# Substitutions in a minibinder against a dinitrogenase iron-molybdenum cofactor biosynthesis protein

The target was a dinitrogenase iron-molybdenum cofactor biosynthesis protein from Bacillota.

Target sequence: MRIAVAVDGEIIAAHFGRCEKYLIYDIECSNIISKKVIPNPGHTPGFLPQFLHDMGVNCLIAGGMGIRAQELFSRRGIDVVLGANGPADRAVDNFIKGKLKPGVYENTCSRGEDHDCSHHPGEKKK

Starting minibinder: GLSEKQRKILSSIMKGYREFFEEARERVRRYAEEGKEELAREAYEELRRDFEDTVAFFQNPRNQRYFAEAYGLSLEEIREIFEEIKERLERLIN

Every structure and outcome here was computed, not measured in an assay.

## R49S and N63M

Together, R49S and N63M probably made no difference to predicted binding, so the starting design remained the incumbent, our best so far. Binder position 49 had no lasting target contact either way. In helix 3, Asn63 had hydrogen-bonded to the backbone of target Pro41, and methionine packed against that proline instead, perhaps an even trade.

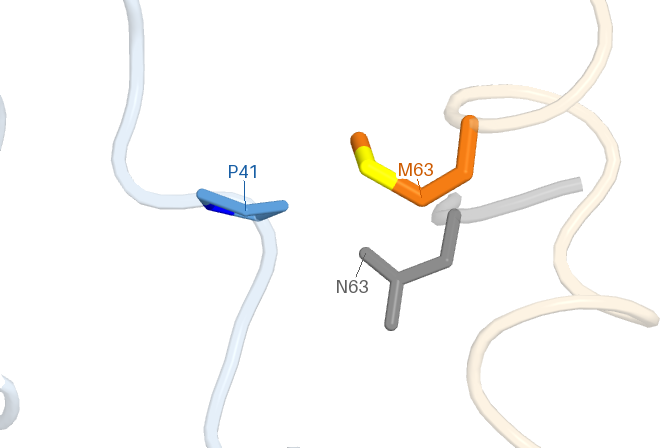
N63M beside target Pro41, with the old side chain gray, the new one orange and the target blue. Each close-up shows one of several predicted models, with close polar atoms joined by dashes; only those that persist from model to model count as bonds in the text.

## I13S, F20H, D50E and F57Y

Modelling suggested that I13S, F20H, D50E and F57Y left affinity lower, and they were dropped. The variant could not be placed reliably. In the incumbent, Ile13, Phe20 and Phe57 had packed along the target loop from Pro41 to Gly46 and on neighboring Phe47, while Asp50 only grazed the target. Making all three hydrophobic residues more polar may have cost packing, but no single substitution could be blamed.

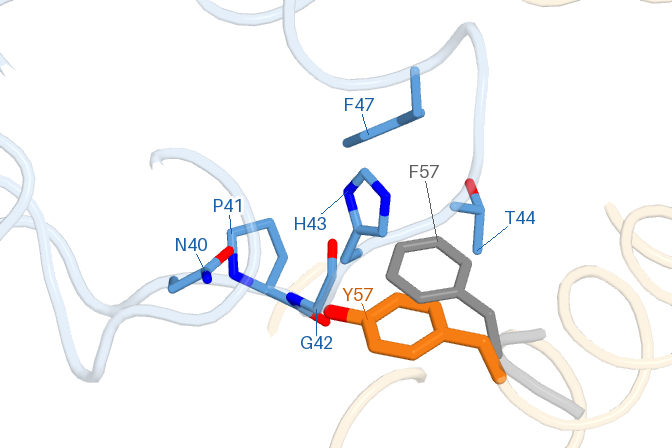
F57Y, laid onto the earlier pose, with target Asn40 through Thr44 and Phe47.

## F57W

The F57W change was predicted to hurt binding and was set aside. Phe57, in binder helix 2, had rested on target Pro41, Gly42, Thr44 and Phe47. With tryptophan, no dependable pose emerged. The larger ring may have fitted poorly among the neighbors it had in this design.

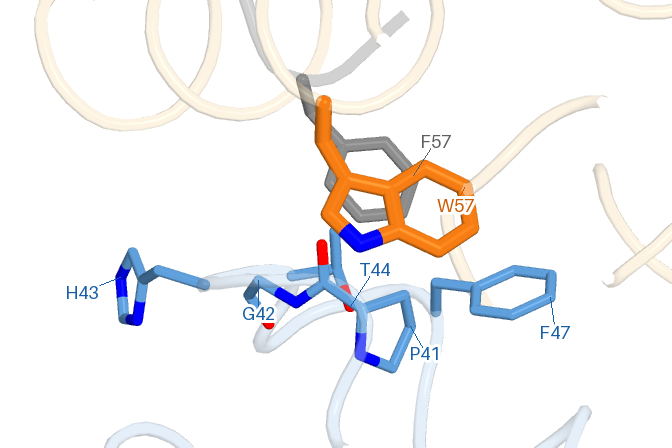
F57W with target Pro41 through Thr44 and Phe47.

## G16N and D50N

With G16N and D50N, the binder was expected to grip more loosely, and the incumbent stayed. Its Gly16 had brushed target Gly46 and Arg76, and its Asp50 had brushed Pro45 and Arg68. The variant's placement was uncertain. Crowding at 16 or lost charge at 50 could have been responsible.

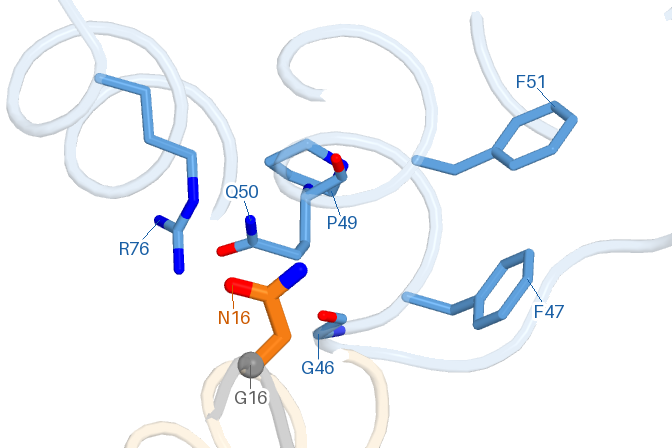
G16N, laid onto the earlier pose, with target residues including Gly46, Phe47 and Arg76.

## E46Q and N63V

E46Q and N63V were predicted to impair binding and were discarded. Binder Glu46 had just reached target Arg68, and valine could not repeat Asn63's side-chain hydrogen bond. But that bond had seemed expendable in the first round, and without a trustworthy pose the cause remained open.

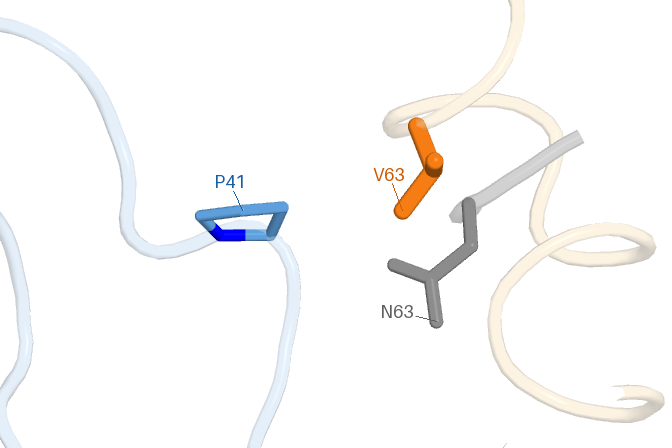
N63V beside target Pro41.

## F57D

The calculations suggested that F57D lowered affinity, so Phe57 stayed. No convincing complex formed. A short, charged aspartate was presumably a poor replacement for an aromatic ring lying against the target's loop and Phe47.

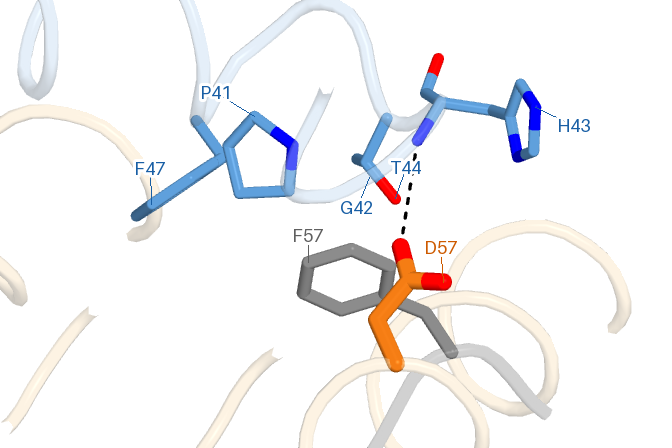
F57D with target Pro41 through Thr44 and Phe47.

## A70F

The A70F change was predicted to help binding greatly, and this design became the incumbent. Ala70, in binder helix 3, had made no persistent target contact. Phenylalanine reached target Phe51 and Met55, apparently covering a hydrophobic patch that alanine was too short to use.

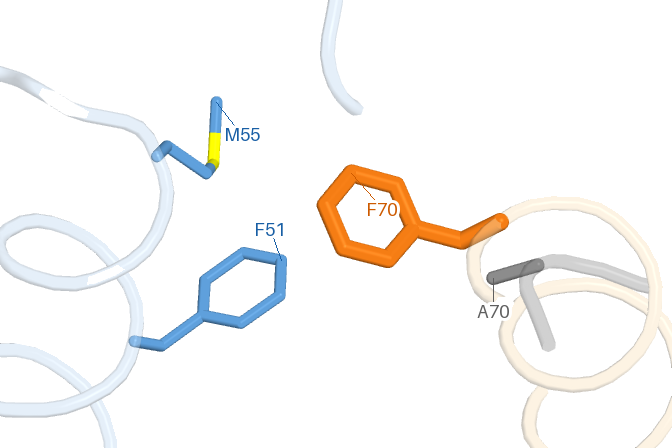
A70F with target Phe51 and Met55.

## D53R

Once D53R was made, the modelled grip was far looser, and the substitution was rejected. Both aspartate and arginine at this helix 2 position only skimmed target Thr44, so the contacts did not explain the loss. The charge reversal or extra bulk may have mattered.

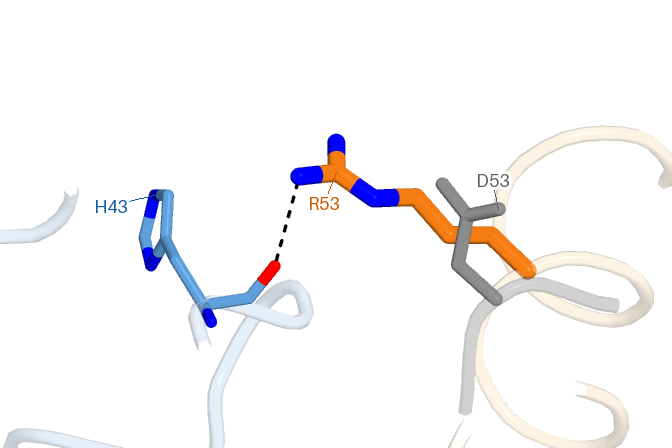
D53R near target His43.

## N63D

N63D was expected to impair binding and was not kept. By now, binder Asn63 only grazed target Pro41, as did aspartate, so the contacts offered little explanation. Since all the other residues tried here were uncharged, one possibility was that charge suited this spot poorly.

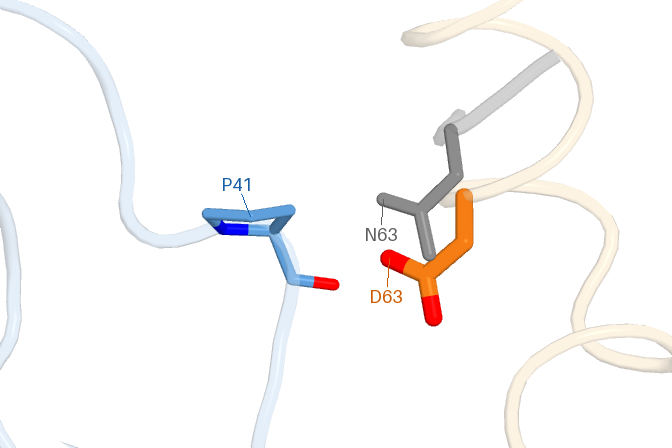
N63D beside target Pro41.

## F70M

Modelling suggested that F70M left affinity lower, so Phe70 remained. Methionine still packed on target Phe51 but lost Met55, and binder Phe67 also lost its hold on Phe51. A broad, rigid ring seemed to cover this patch better than a flexible chain.

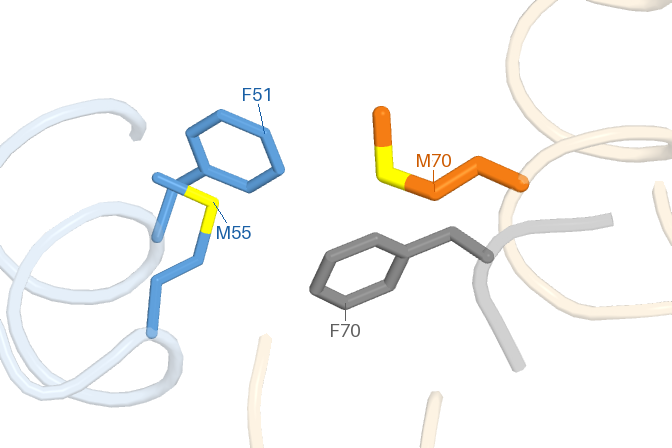
F70M with target Phe51 and Met55.

## E23D and F67H

The combined E23D and F67H change helped predicted binding, and both were carried forward. In binder helix 1, Asp23 kept the salt bridge to target Arg75. His67 gave up packing on target Phe51, kept Phe47 and added a hydrogen bond to the Pro41 backbone. Meanwhile, binder Tyr66 gained target Asn40, and binder Phe57 lost Phe47. The new bond was a plausible benefit, but neither substitution was tested alone.

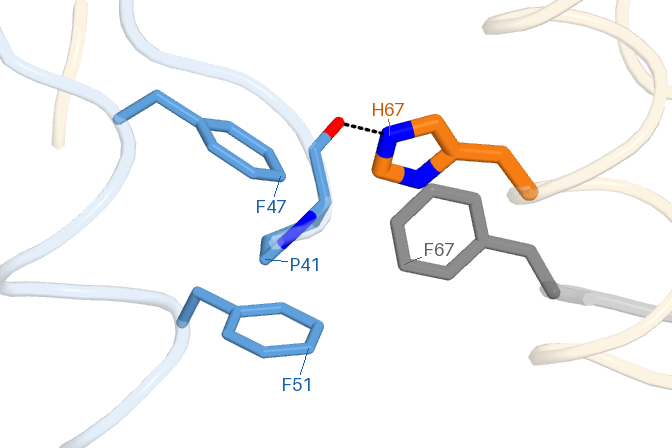
F67H with target Pro41, Phe47 and Phe51.

## F20Y

With F20Y, the binder was expected to grip more tightly, giving a new incumbent. Like phenylalanine, tyrosine at this helix 1 position packed on target Pro45, Gly46 and Leu72, though it no longer packed on Arg68. Its hydroxyl showed no new hydrogen bond, so the contacts left the gain unexplained.

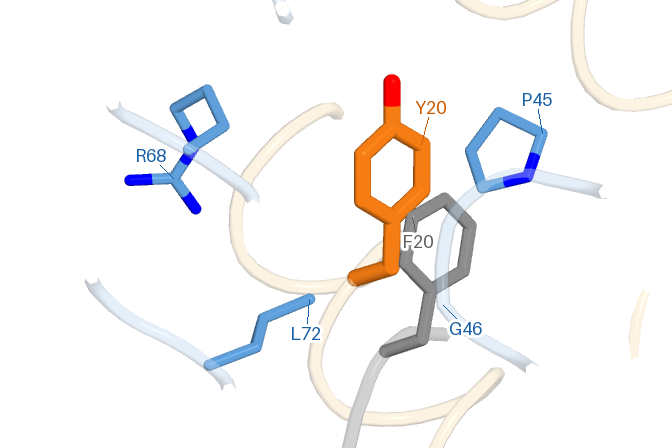
F20Y with target Pro45, Gly46, Arg68 and Leu72.

## Y17M

Y17M was predicted to improve binding and was adopted. Tyr17, in binder helix 1, had hydrogen-bonded to target Thr44 and packed along Thr44 through Phe47. Methionine kept the Phe47 packing, and its backbone hydrogen-bonded to that of target Gly46. Binder Thr54 now bonded to Thr44, while binder Phe57 exchanged Pro41 for His43 and Phe47. The slimmer side chain may have let its neighbors settle against the loop.

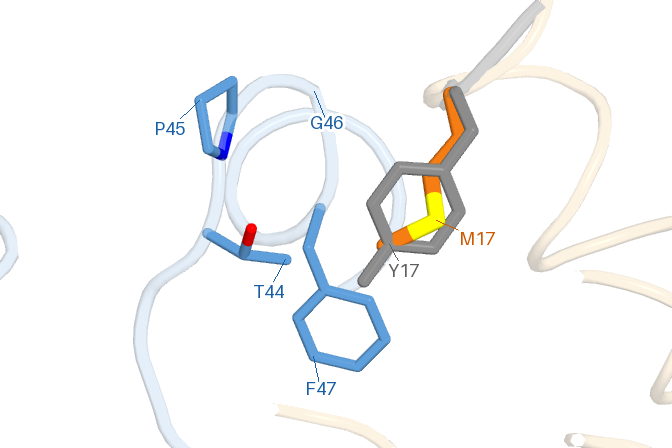
Y17M with target Thr44 through Phe47.

## A24S, F57W, N63I and Y71L

The calculations suggested that A24S, F57W, N63I and Y71L together raised affinity, and all four entered the incumbent. The pose shifted. Binder Ser24 hydrogen-bonded to target Arg68, which alanine had not engaged, and binder Tyr20 also gained hydrogen bonds there. Trp57 kept target Gly42, Thr44 and Phe47 but lost His43. Ile63 still only grazed the loop, and Leu71 lost tyrosine's faint contact with target Phe51.

There were other losses: binder Met17's backbone bond to Gly46, Arg27's packing on Arg68 and Arg62's bond to the Asn40 backbone. Notice that F57W alone had fared worse earlier. The changed surroundings may have accommodated it, or the other substitutions may have outweighed its cost.

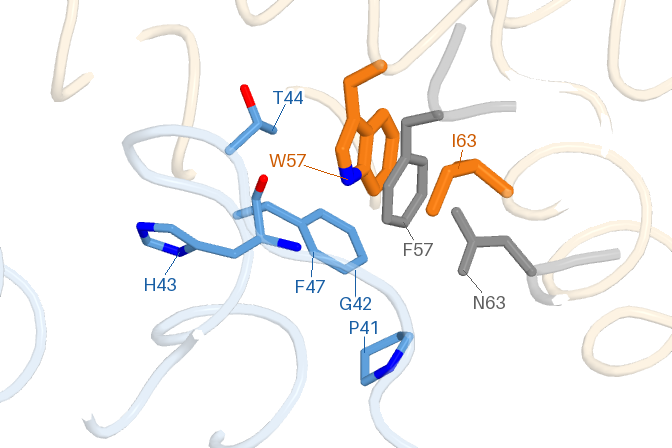
F57W and N63I with target Pro41 through Thr44 and Phe47.

## Y66S

The Y66S change was predicted to hurt binding badly and was discarded. Tyr66, in binder helix 3, had packed on target Pro39, Asn40 and Pro41 and hydrogen-bonded to the Pro39 backbone. Serine held none of these, and the pose moved, with binder Trp57 picking up target His43. A hydroxyl without the ring's reach and surface apparently could not anchor this end.

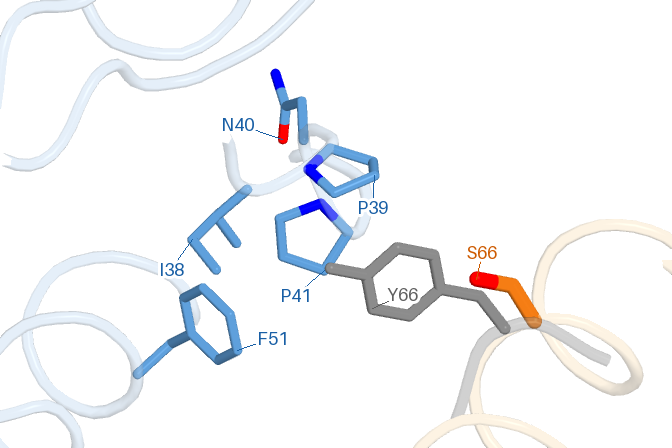
Y66S with target Ile38 through Pro41 and Phe51.

## E38Q

Once E38Q was made, the modelled grip was about as tight as before, and the incumbent stood. Neither residue at this helix 2 position had a sustained target contact, which likely explained why the charge mattered little.

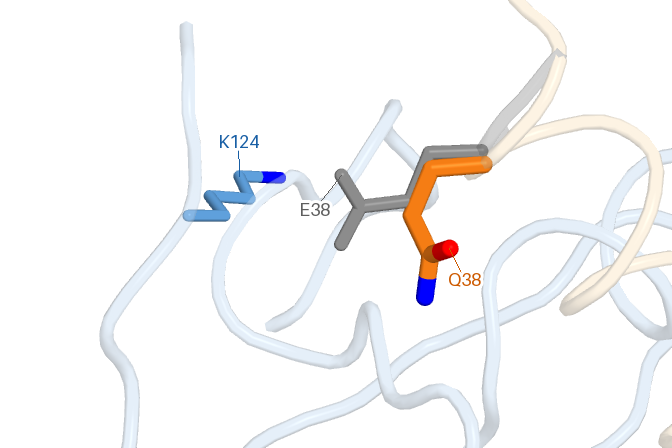
E38Q with target Lys124.

## E19Q

E19Q was predicted to impair binding and was dropped. Glu19, in binder helix 1, had formed salt bridges with target Arg75 and Arg76. Glutamine managed only a hydrogen bond to Arg76. With the two side chains so similar in size, the missing negative charge was the likely cause.

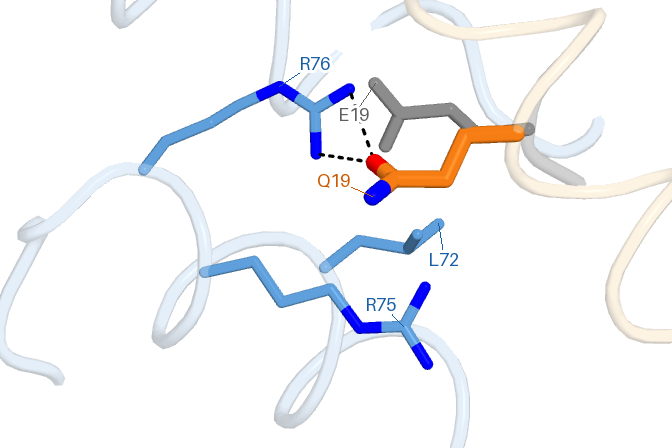
E19Q with target Leu72, Arg75 and Arg76.

## H67Y

Modelling suggested that H67Y left affinity far lower, so His67 stayed. Tyrosine packed on target Pro41 and Phe47 but lost the hydrogen bond to the Pro41 backbone, and binder Tyr66 lost target Asn40. This mirrored the round that introduced histidine, suggesting that its compact polar ring suited the site better than a six-membered one.

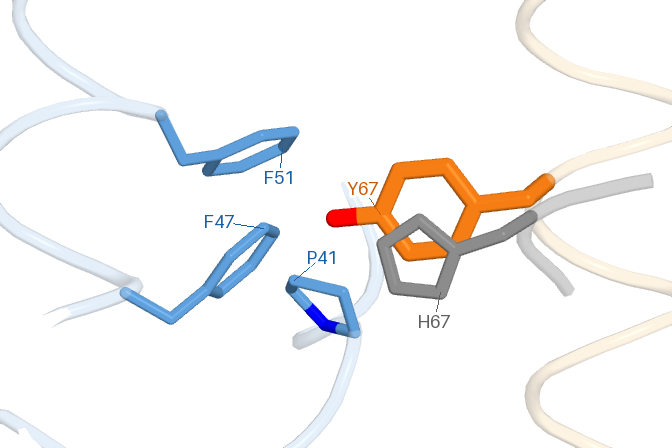
H67Y with target Pro41, Phe47 and Phe51.

## What the predictions favored

The best design overall carried Y17M, F20Y, E23D, A24S, F57W, N63I, F67H, A70F and Y71L. It was predicted to bind far better than the start, with a confidently modelled interface.

Final minibinder: GLSEKQRKILSSIMKGMREYFEDSRERVRRYAEEGKEELAREAYEELRRDFEDTVAWFQNPRIQRYHAEFLGLSLEEIREIFEEIKERLERLIN

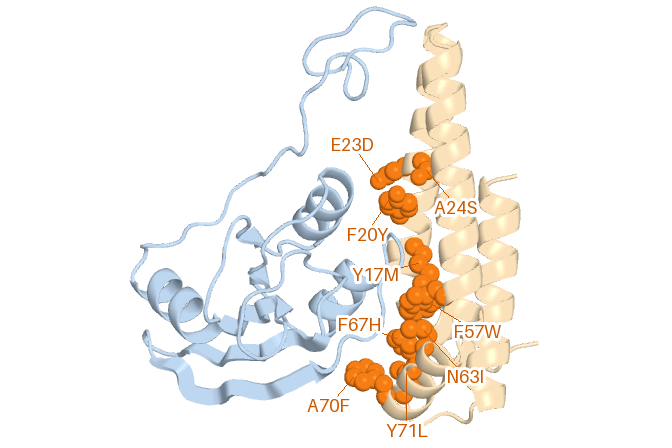
The final complex, with the target pale blue, the binder pale orange and the side chains that differ from the start as orange spheres.

The predictions favored hydrophobic cover for the target's phenylalanines: binder Phe70 on Phe51, and Ile13, Met17 and an aromatic residue at 57 on Phe47. Along the target's Pro39 to Pro45 stretch, they favored rings that combined packing with hydrogen bonds. Binder Tyr66 and His67 both bonded to the target backbone there, while Tyr20 covered Pro45 and Leu72.

The target's arginines suited acidic or polar partners. Binder Glu19 paired with Arg75 and Arg76, Asp23 with Arg75, and Tyr20 and Ser24 bonded to Arg68, although Asp23 and Ser24 arrived only in combinations.

In the binder, the predictions argued against shrinking Tyr66, replacing Phe70 with methionine, putting tyrosine at 67 or neutralizing Glu19. They also disfavored arginine at 53 and aspartate at 57 or 63.